The target was a restriction endonuclease from Bifidobacterium, or possibly one domain of it.

Target sequence: MSREPSEGLKAVVDERDNWSCVRCGVSLYATGGSRHHRQLRSQQPNPKLLNRPSNLILLCGSGSTGCHGWVHAHPAESYEQGWLVHGWDDPALIPVRYRIGDRFHTLLLDDEGNKEES

Starting minibinder sequence: NAERLRQLIEQLRNADADDRQEIIRLMLEILRAFREEARRGGEGLDELLEEIIRLLEEIKETNPNLADTAEDMLIIFEAARERRRRRRARRRQQ

Predicted starting complex, target first:
């Protein structure tokens, strides 16, 4: 059964990502953004695996705008940077490139809502 | 320490079922407190983890307005339980 991330899960992801876009670093505290599934709905049919913290990142925009739209429009680079994850991979094991301030980090995301340097 | 986590669990257990935002806040605070106790290697944390899971299952079953949040929080705490089980299994193999 497919479902959207709950309000609680969105809060976990937003807090982990410091209310900022993972790709470009812009603050989303006042404007909001969207939570992007790294493994897409078409790739991960199990809603319990689809809606876990390691599979979600906060991006500016929506599915067709901002960095969220960009990630969908640029799959090759998005897979390379970890913003997309293939269906046969485990998102908790695939590093993702974060922009934090003026610096870039390559991080691993666990399913308990943490991120750490890889 | 585990005292904060126990207090939060009790607050969630006694929360007004109609106060949706307070219940969500308590769930998030429990997660934060759990993570801190896990970092400290807290004794008795596995028993508290089972209490948290049982309470979230009850909320999921009895409160339609919070069932989706409770289910997502269960996914998180069940992942924590599995990771802790794997860690214990490794120590016993030494």

Every structure and binding effect described here was computed, not measured.

We begin with I76P/A79I, a pair of replacements in the binder's fourth helix. Ile76 rested against the target's Val12, Pro53 and Glu112, while Ala79 only grazed its Asp111 and Glu112. Predicted affinity decreased sharply, and the candidate could not be placed reliably on the target. Proline in a helix is the natural suspect, since it lacks a backbone hydrogen to donate, but the two effects could not be separated.

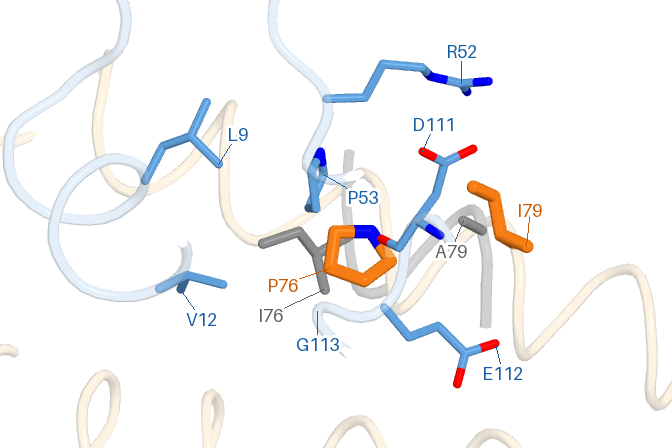
I76P/A79I laid onto the earlier design's pose near target Val12, Pro53, Asp111 and Glu112, with old side chains gray, new ones orange and target residues blue. These views use one predicted model apiece and draw its polar contacts as dashes; the description keeps to bonds found in a majority of the models.

The next candidate was D68N, in the same helix, where Asp68 made only glancing contact with the target's Arg3 and Ser6. It came out far ahead in the prediction and became the current lead. Asn68 lay against Arg3 and hydrogen-bonded to it, including through the backbone. Elsewhere, binder Arg35 gained contact with target Glu112 as Ile76 lost it. You might have expected an acid to suit an arginine better, but an amide can both donate and accept hydrogen bonds, which may have fitted this target loop more closely.

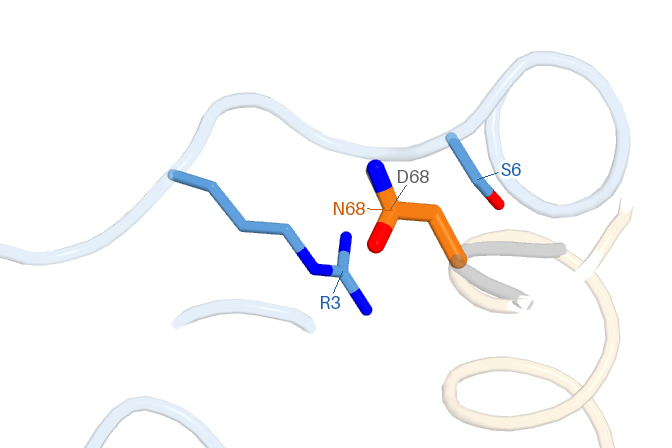
D68N beside target Arg3 and Ser6.

L28V took us to the binder's second helix, where Leu28 leaned on the target's Ala11. This candidate was predicted to bind worse. Val28 merely brushed target Gly8, Ala11, Val12 and Glu15. Binder Arg35 picked up a salt bridge to Glu15, but Asn68 lost its backbone hydrogen bond to Arg3. The shorter side chain probably reached the target helix less well in this setting.

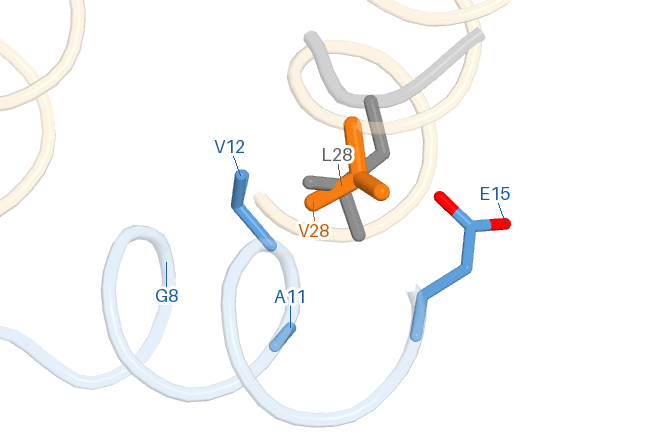
L28V facing target Gly8, Ala11, Val12 and Glu15.

With I76L we returned to Ile76, which in the current lead sat against target Val12 and Pro53. The replacement was expected to reduce affinity greatly, and no dependable bound arrangement emerged. Leucine is as large and as hydrophobic as isoleucine but branches farther from the backbone. I would infer that this patch was sensitive to shape, although there were no reliable contacts to check that against.

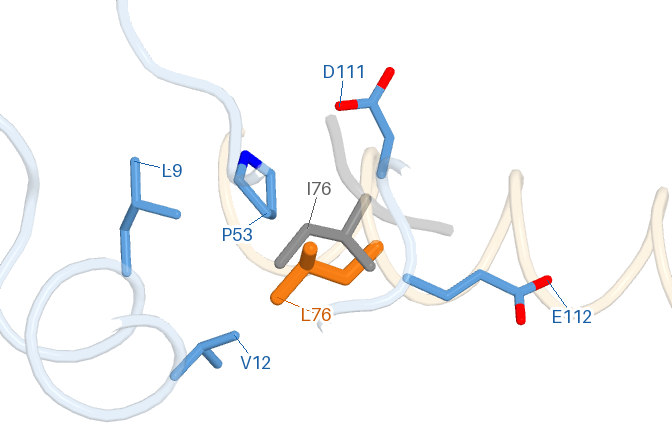
I76L with target Leu9, Val12, Pro53, Asp111 and Glu112.

R83E reversed the charge of binder Arg83, which formed a salt bridge with target Glu112. The candidate fell far behind in the prediction. Glu83 hardly reached Glu112, and although binder Ala79 gained contact with target Asp111, Asn68 lost its hydrogen bonds to Arg3. Most likely, an attraction had been traded for repulsion beside an acidic loop.

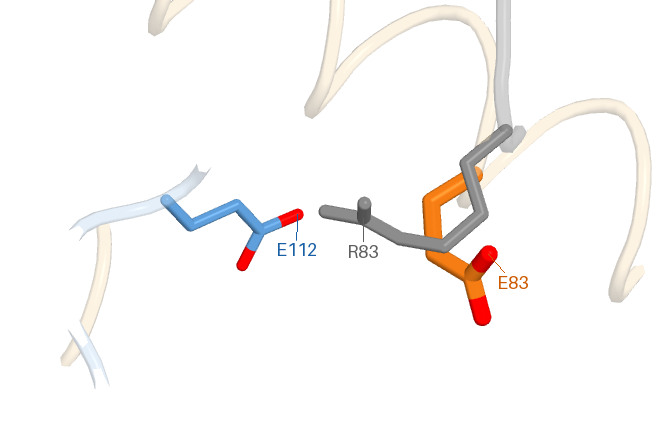
R83E next to target Glu112.

Then came M73F, at a fourth-helix methionine that only skimmed the target's Val12. Predicted affinity dropped steeply. Phe73 did press against target Gly8 and Val12, but Asn68 no longer nestled against Arg3, and binder Glu71 lost a salt bridge to that same arginine. A rigid ring may have shifted the helix, buying local contact at the expense of the polar network.

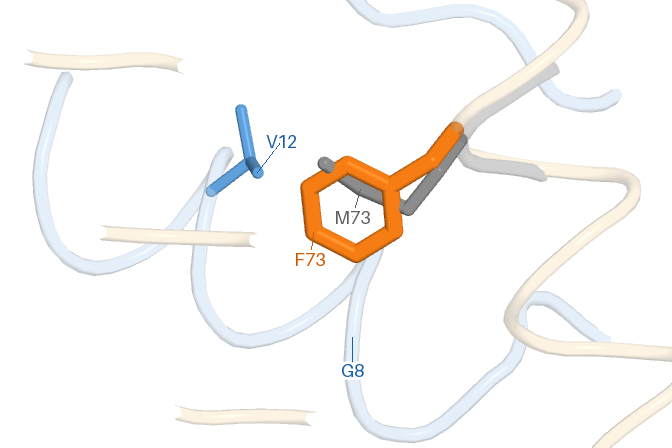
M73F near target Gly8 and Val12.

In T69D, the residue replaced was binder Thr69, which lay against target Gly8 and hydrogen-bonded to its backbone. This was expected to reduce affinity. Asp69 kept the hydrogen bond and rested on target Ser6 instead. Other contacts were reshuffled, with several gained, but binder Leu31 left Val12 and Asn68 lost its backbone bond to Arg3. The cost may have come from those shifts more than from the aspartate itself.

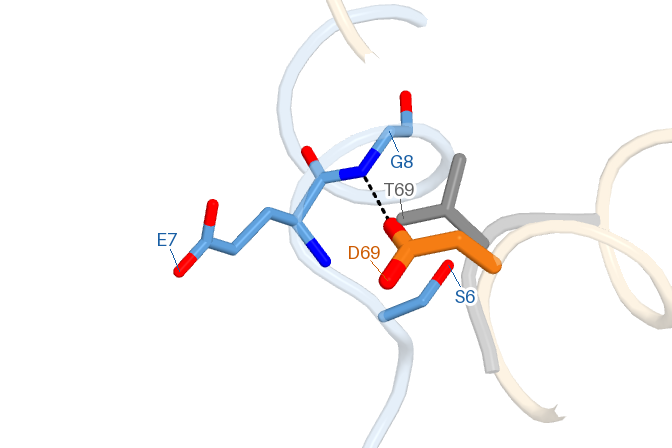
T69D alongside target Ser6, Glu7 and Gly8.

I23G/A80G introduced two glycines. Binder Ile23, in the second helix, had no lasting contact with the target, while Ala80, in the fourth, touched target Glu112. Predicted affinity increased, and this candidate became the current lead, with D68N retained. Gly23 still made no steady contact and Gly80 scarcely met Glu112, but binder Ile76 regained Glu112 and Ala79 settled against Asp111, while Arg35 lost its packing with Glu112. The helices may have seated a little differently. Glycine usually destabilizes a helix, however, and neither replacement could be credited alone.

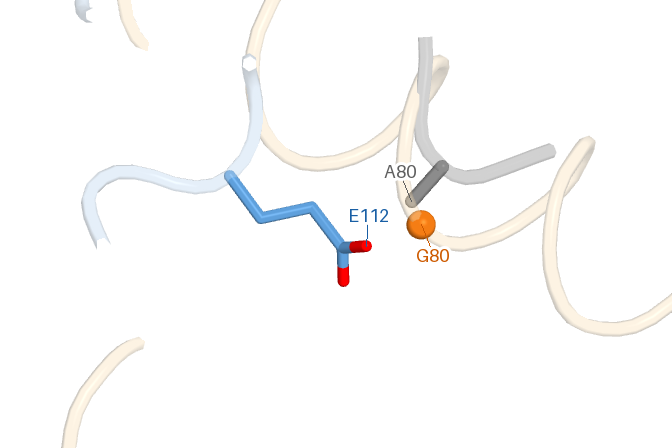
A80G beside target Glu112.

D72Q altered a well-connected residue. Binder Asp72 formed a salt bridge with target Arg3, hydrogen-bonded to the side chain and backbone of Ser6, and fitted against Ser6 and Leu9. The candidate was predicted to bind much worse. Gln72 still bonded to Ser6 and reached target Pro5 and the backbone of Glu4, but the salt bridge vanished, as did Asn68's contacts with Arg3. The aspartate's charge probably helped hold Arg3 where Asn68 could engage it.

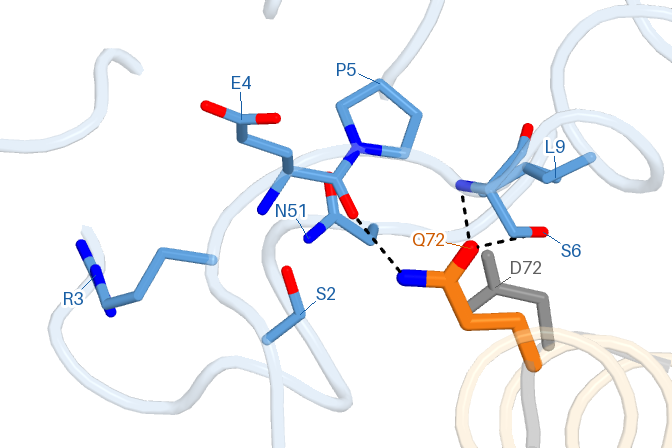
D72Q among target Arg3, Glu4, Pro5, Ser6 and Leu9.

D72Q/M73F combined two replacements we have already met, removing Asp72's links to target Arg3, Ser6 and Leu9 along with Met73's faint contact with Val12. Predicted affinity decreased heavily, and the model found no trustworthy placement for the binder. Each replacement had disturbed the contacts around Arg3 on its own, and apparently neither compensated for the other.

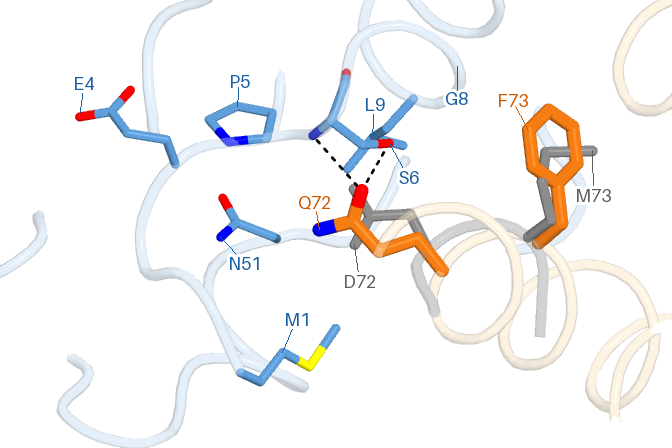
D72Q/M73F with target Glu4, Pro5, Ser6, Gly8 and Leu9.

Another pairing was L28V/T69D, at the leucine touching target Ala11 and the threonine bonded to target Gly8. It came out about level in the prediction, so the current lead stayed. Val28 now rested on Gly8, and Asp69 hydrogen-bonded to Ser6 and the backbone of Glu7 and Gly8. Binder Arg20 lost its salt bridge to Glu7, so gains and losses may have balanced. Notice that each replacement had been unfavorable alone, but in a design without the two glycines.

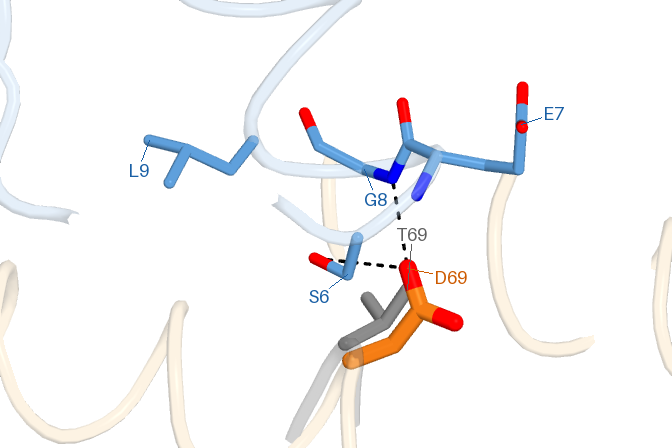
T69D, from the L28V/T69D candidate, with target Ser6, Glu7, Gly8 and Leu9.

D72T put a short, neutral side chain in place of Asp72, the binder's partner for target Arg3, Ser6 and Leu9. This candidate was expected to reduce affinity severely. Thr72 kept a hydrogen bond to Ser6 and contact with Leu9, but the salt bridge went, and Asn68 again let go of Arg3. Since glutamine and threonine differ in length yet shared these losses, the missing negative charge was the likeliest cause.

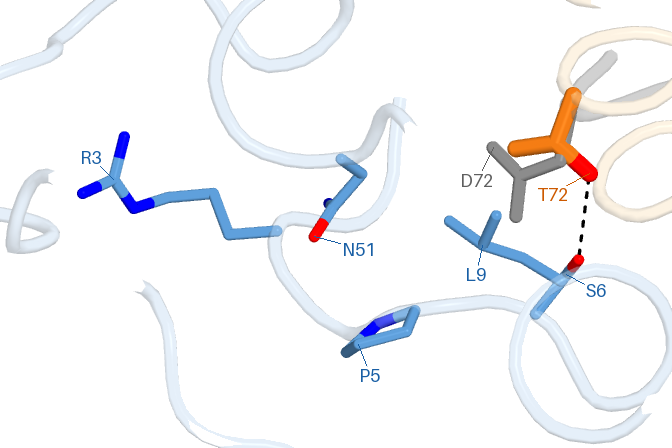
D72T near target Arg3, Ser6 and Leu9.

A17P lay in a binder loop, where Ala17 had no consistent contact with the target. Predicted affinity was essentially unchanged, and the replacement was not kept. Pro17 stayed clear of the target too, and the loop presumably accommodated its ring without disturbing the binding face.

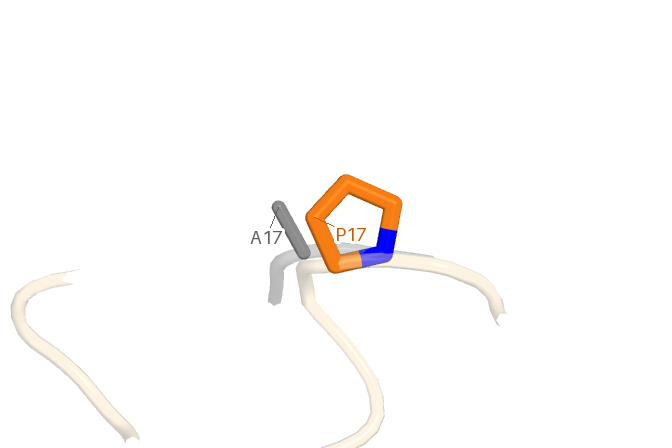
A17P, with no target residue close enough to be drawn.

T69D was then tried alone in the current lead, again replacing the threonine that touched and hydrogen-bonded to target Gly8. This time it was predicted to bind about equally well, and Thr69 stayed. Asp69 bonded to Ser6 and the backbone of Glu7 and Gly8, while binder Leu28 gained contact with Gly8. Unlike in the earlier solo attempt, Asn68 kept its backbone bond to Arg3, which suggested that the effect depended on the surrounding design.

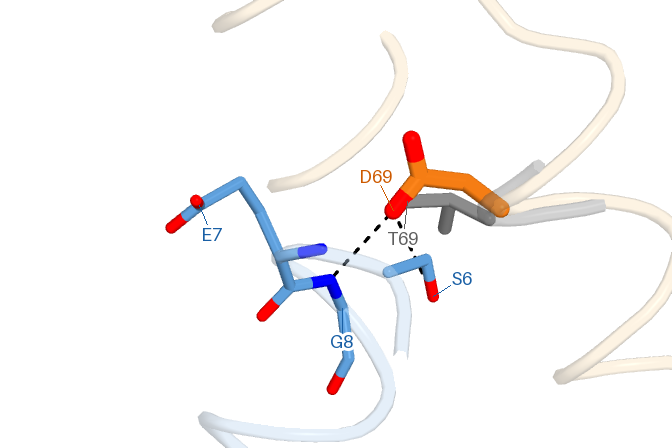
T69D with target Ser6, Glu7 and Gly8.

G80A restored the original alanine where binder Gly80 only just reached target Glu112. The prediction showed no real difference, and the current lead kept its glycine. Ala80 touched Glu112 again, evidently to little effect. That hinted that the earlier gain owed more to I23G, though the contacts did not explain how.

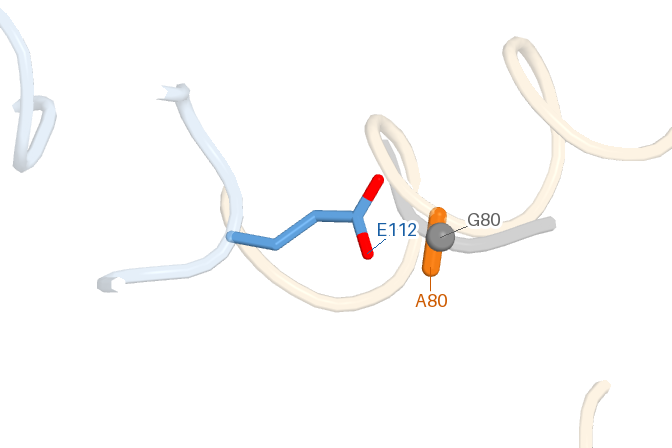
G80A next to target Glu112.

R83K replaced the binder arginine that lay along target Glu112 and formed a salt bridge with it. Predicted affinity held steady, and Arg83 was retained. Lys83 preserved the salt bridge without the close packing. Set beside R83E, this suggested that positive charge mattered more here than the exact side chain.

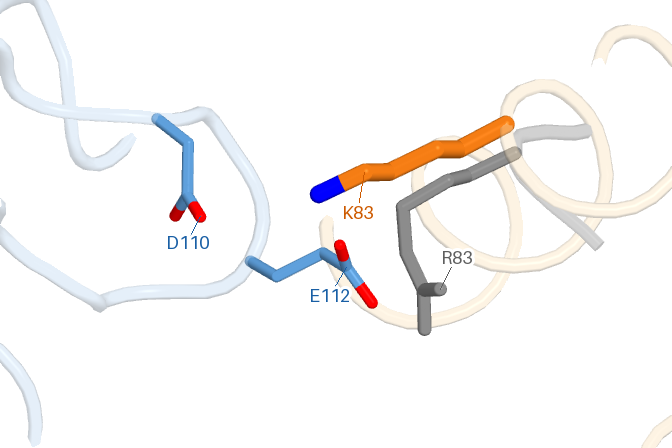
R83K near target Asp110 and Glu112.

I75L changed binder Ile75, which rested against the target's Lys48. The candidate came out roughly even in the prediction and was not adopted. Leu75 made the same contact, probably because lysine's flexible hydrocarbon stem could suit either shape. Contrast that with position 76, where the identical swap was so costly in the prediction.

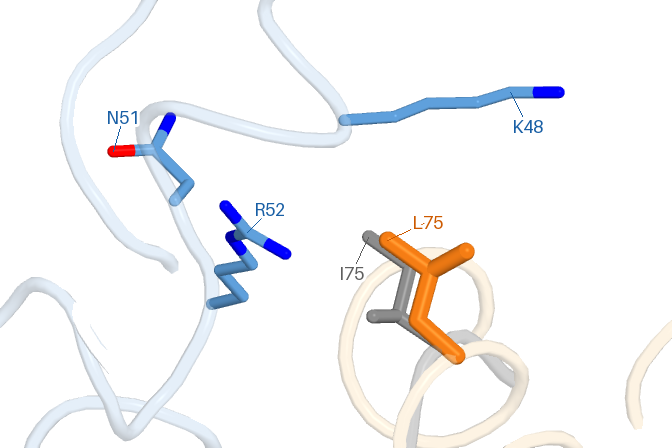
I75L beside target Lys48, Asn51 and Arg52.

The best design overall therefore carried I23G/D68N/A80G. It was predicted to bind far better than the starting design, with a confidently modelled interface.

Final sequence: NAERLRQLIEQLRNADADDRQEGIRLMLEILRAFREEARRGGEGLDELLEEIIRLLEEIKETNPNLANTAEDMLIIFEAGRERRRRRRARRRQQ

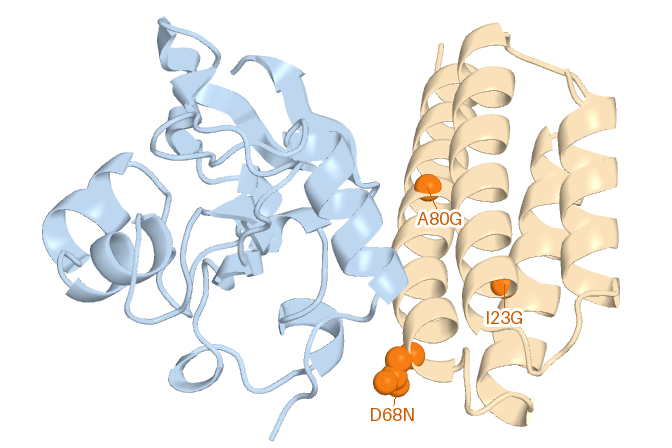
The whole final complex, with the target pale blue, the binder pale orange and the side chains that differ from the start shown as orange spheres.

So what did this target want from a binder? The predictions favored a polar network around target Arg3 and Ser6, with asparagine at binder position 68 and aspartate at 72, joined by Glu71. They favored isoleucine at 76 against target Val12 and Pro53, and a positive charge at 83, arginine or lysine, facing Glu112. Position 75 accepted isoleucine or leucine, and position 80 glycine or alanine. Leu28 and Thr69 were the safer choices along the target helix, where alternatives at best broke even. Binder Arg20 and Arg32 formed salt bridges to target Glu7 and Glu15, with support from Ile24 and Arg35, though none of these was varied.

The predictions argued against neutralizing position 72, placing an acid at 83, putting an aromatic ring at 73, or reshaping Ile76. Above all, they favored keeping the network around Arg3 intact, since new contacts elsewhere did not make up for disturbing it.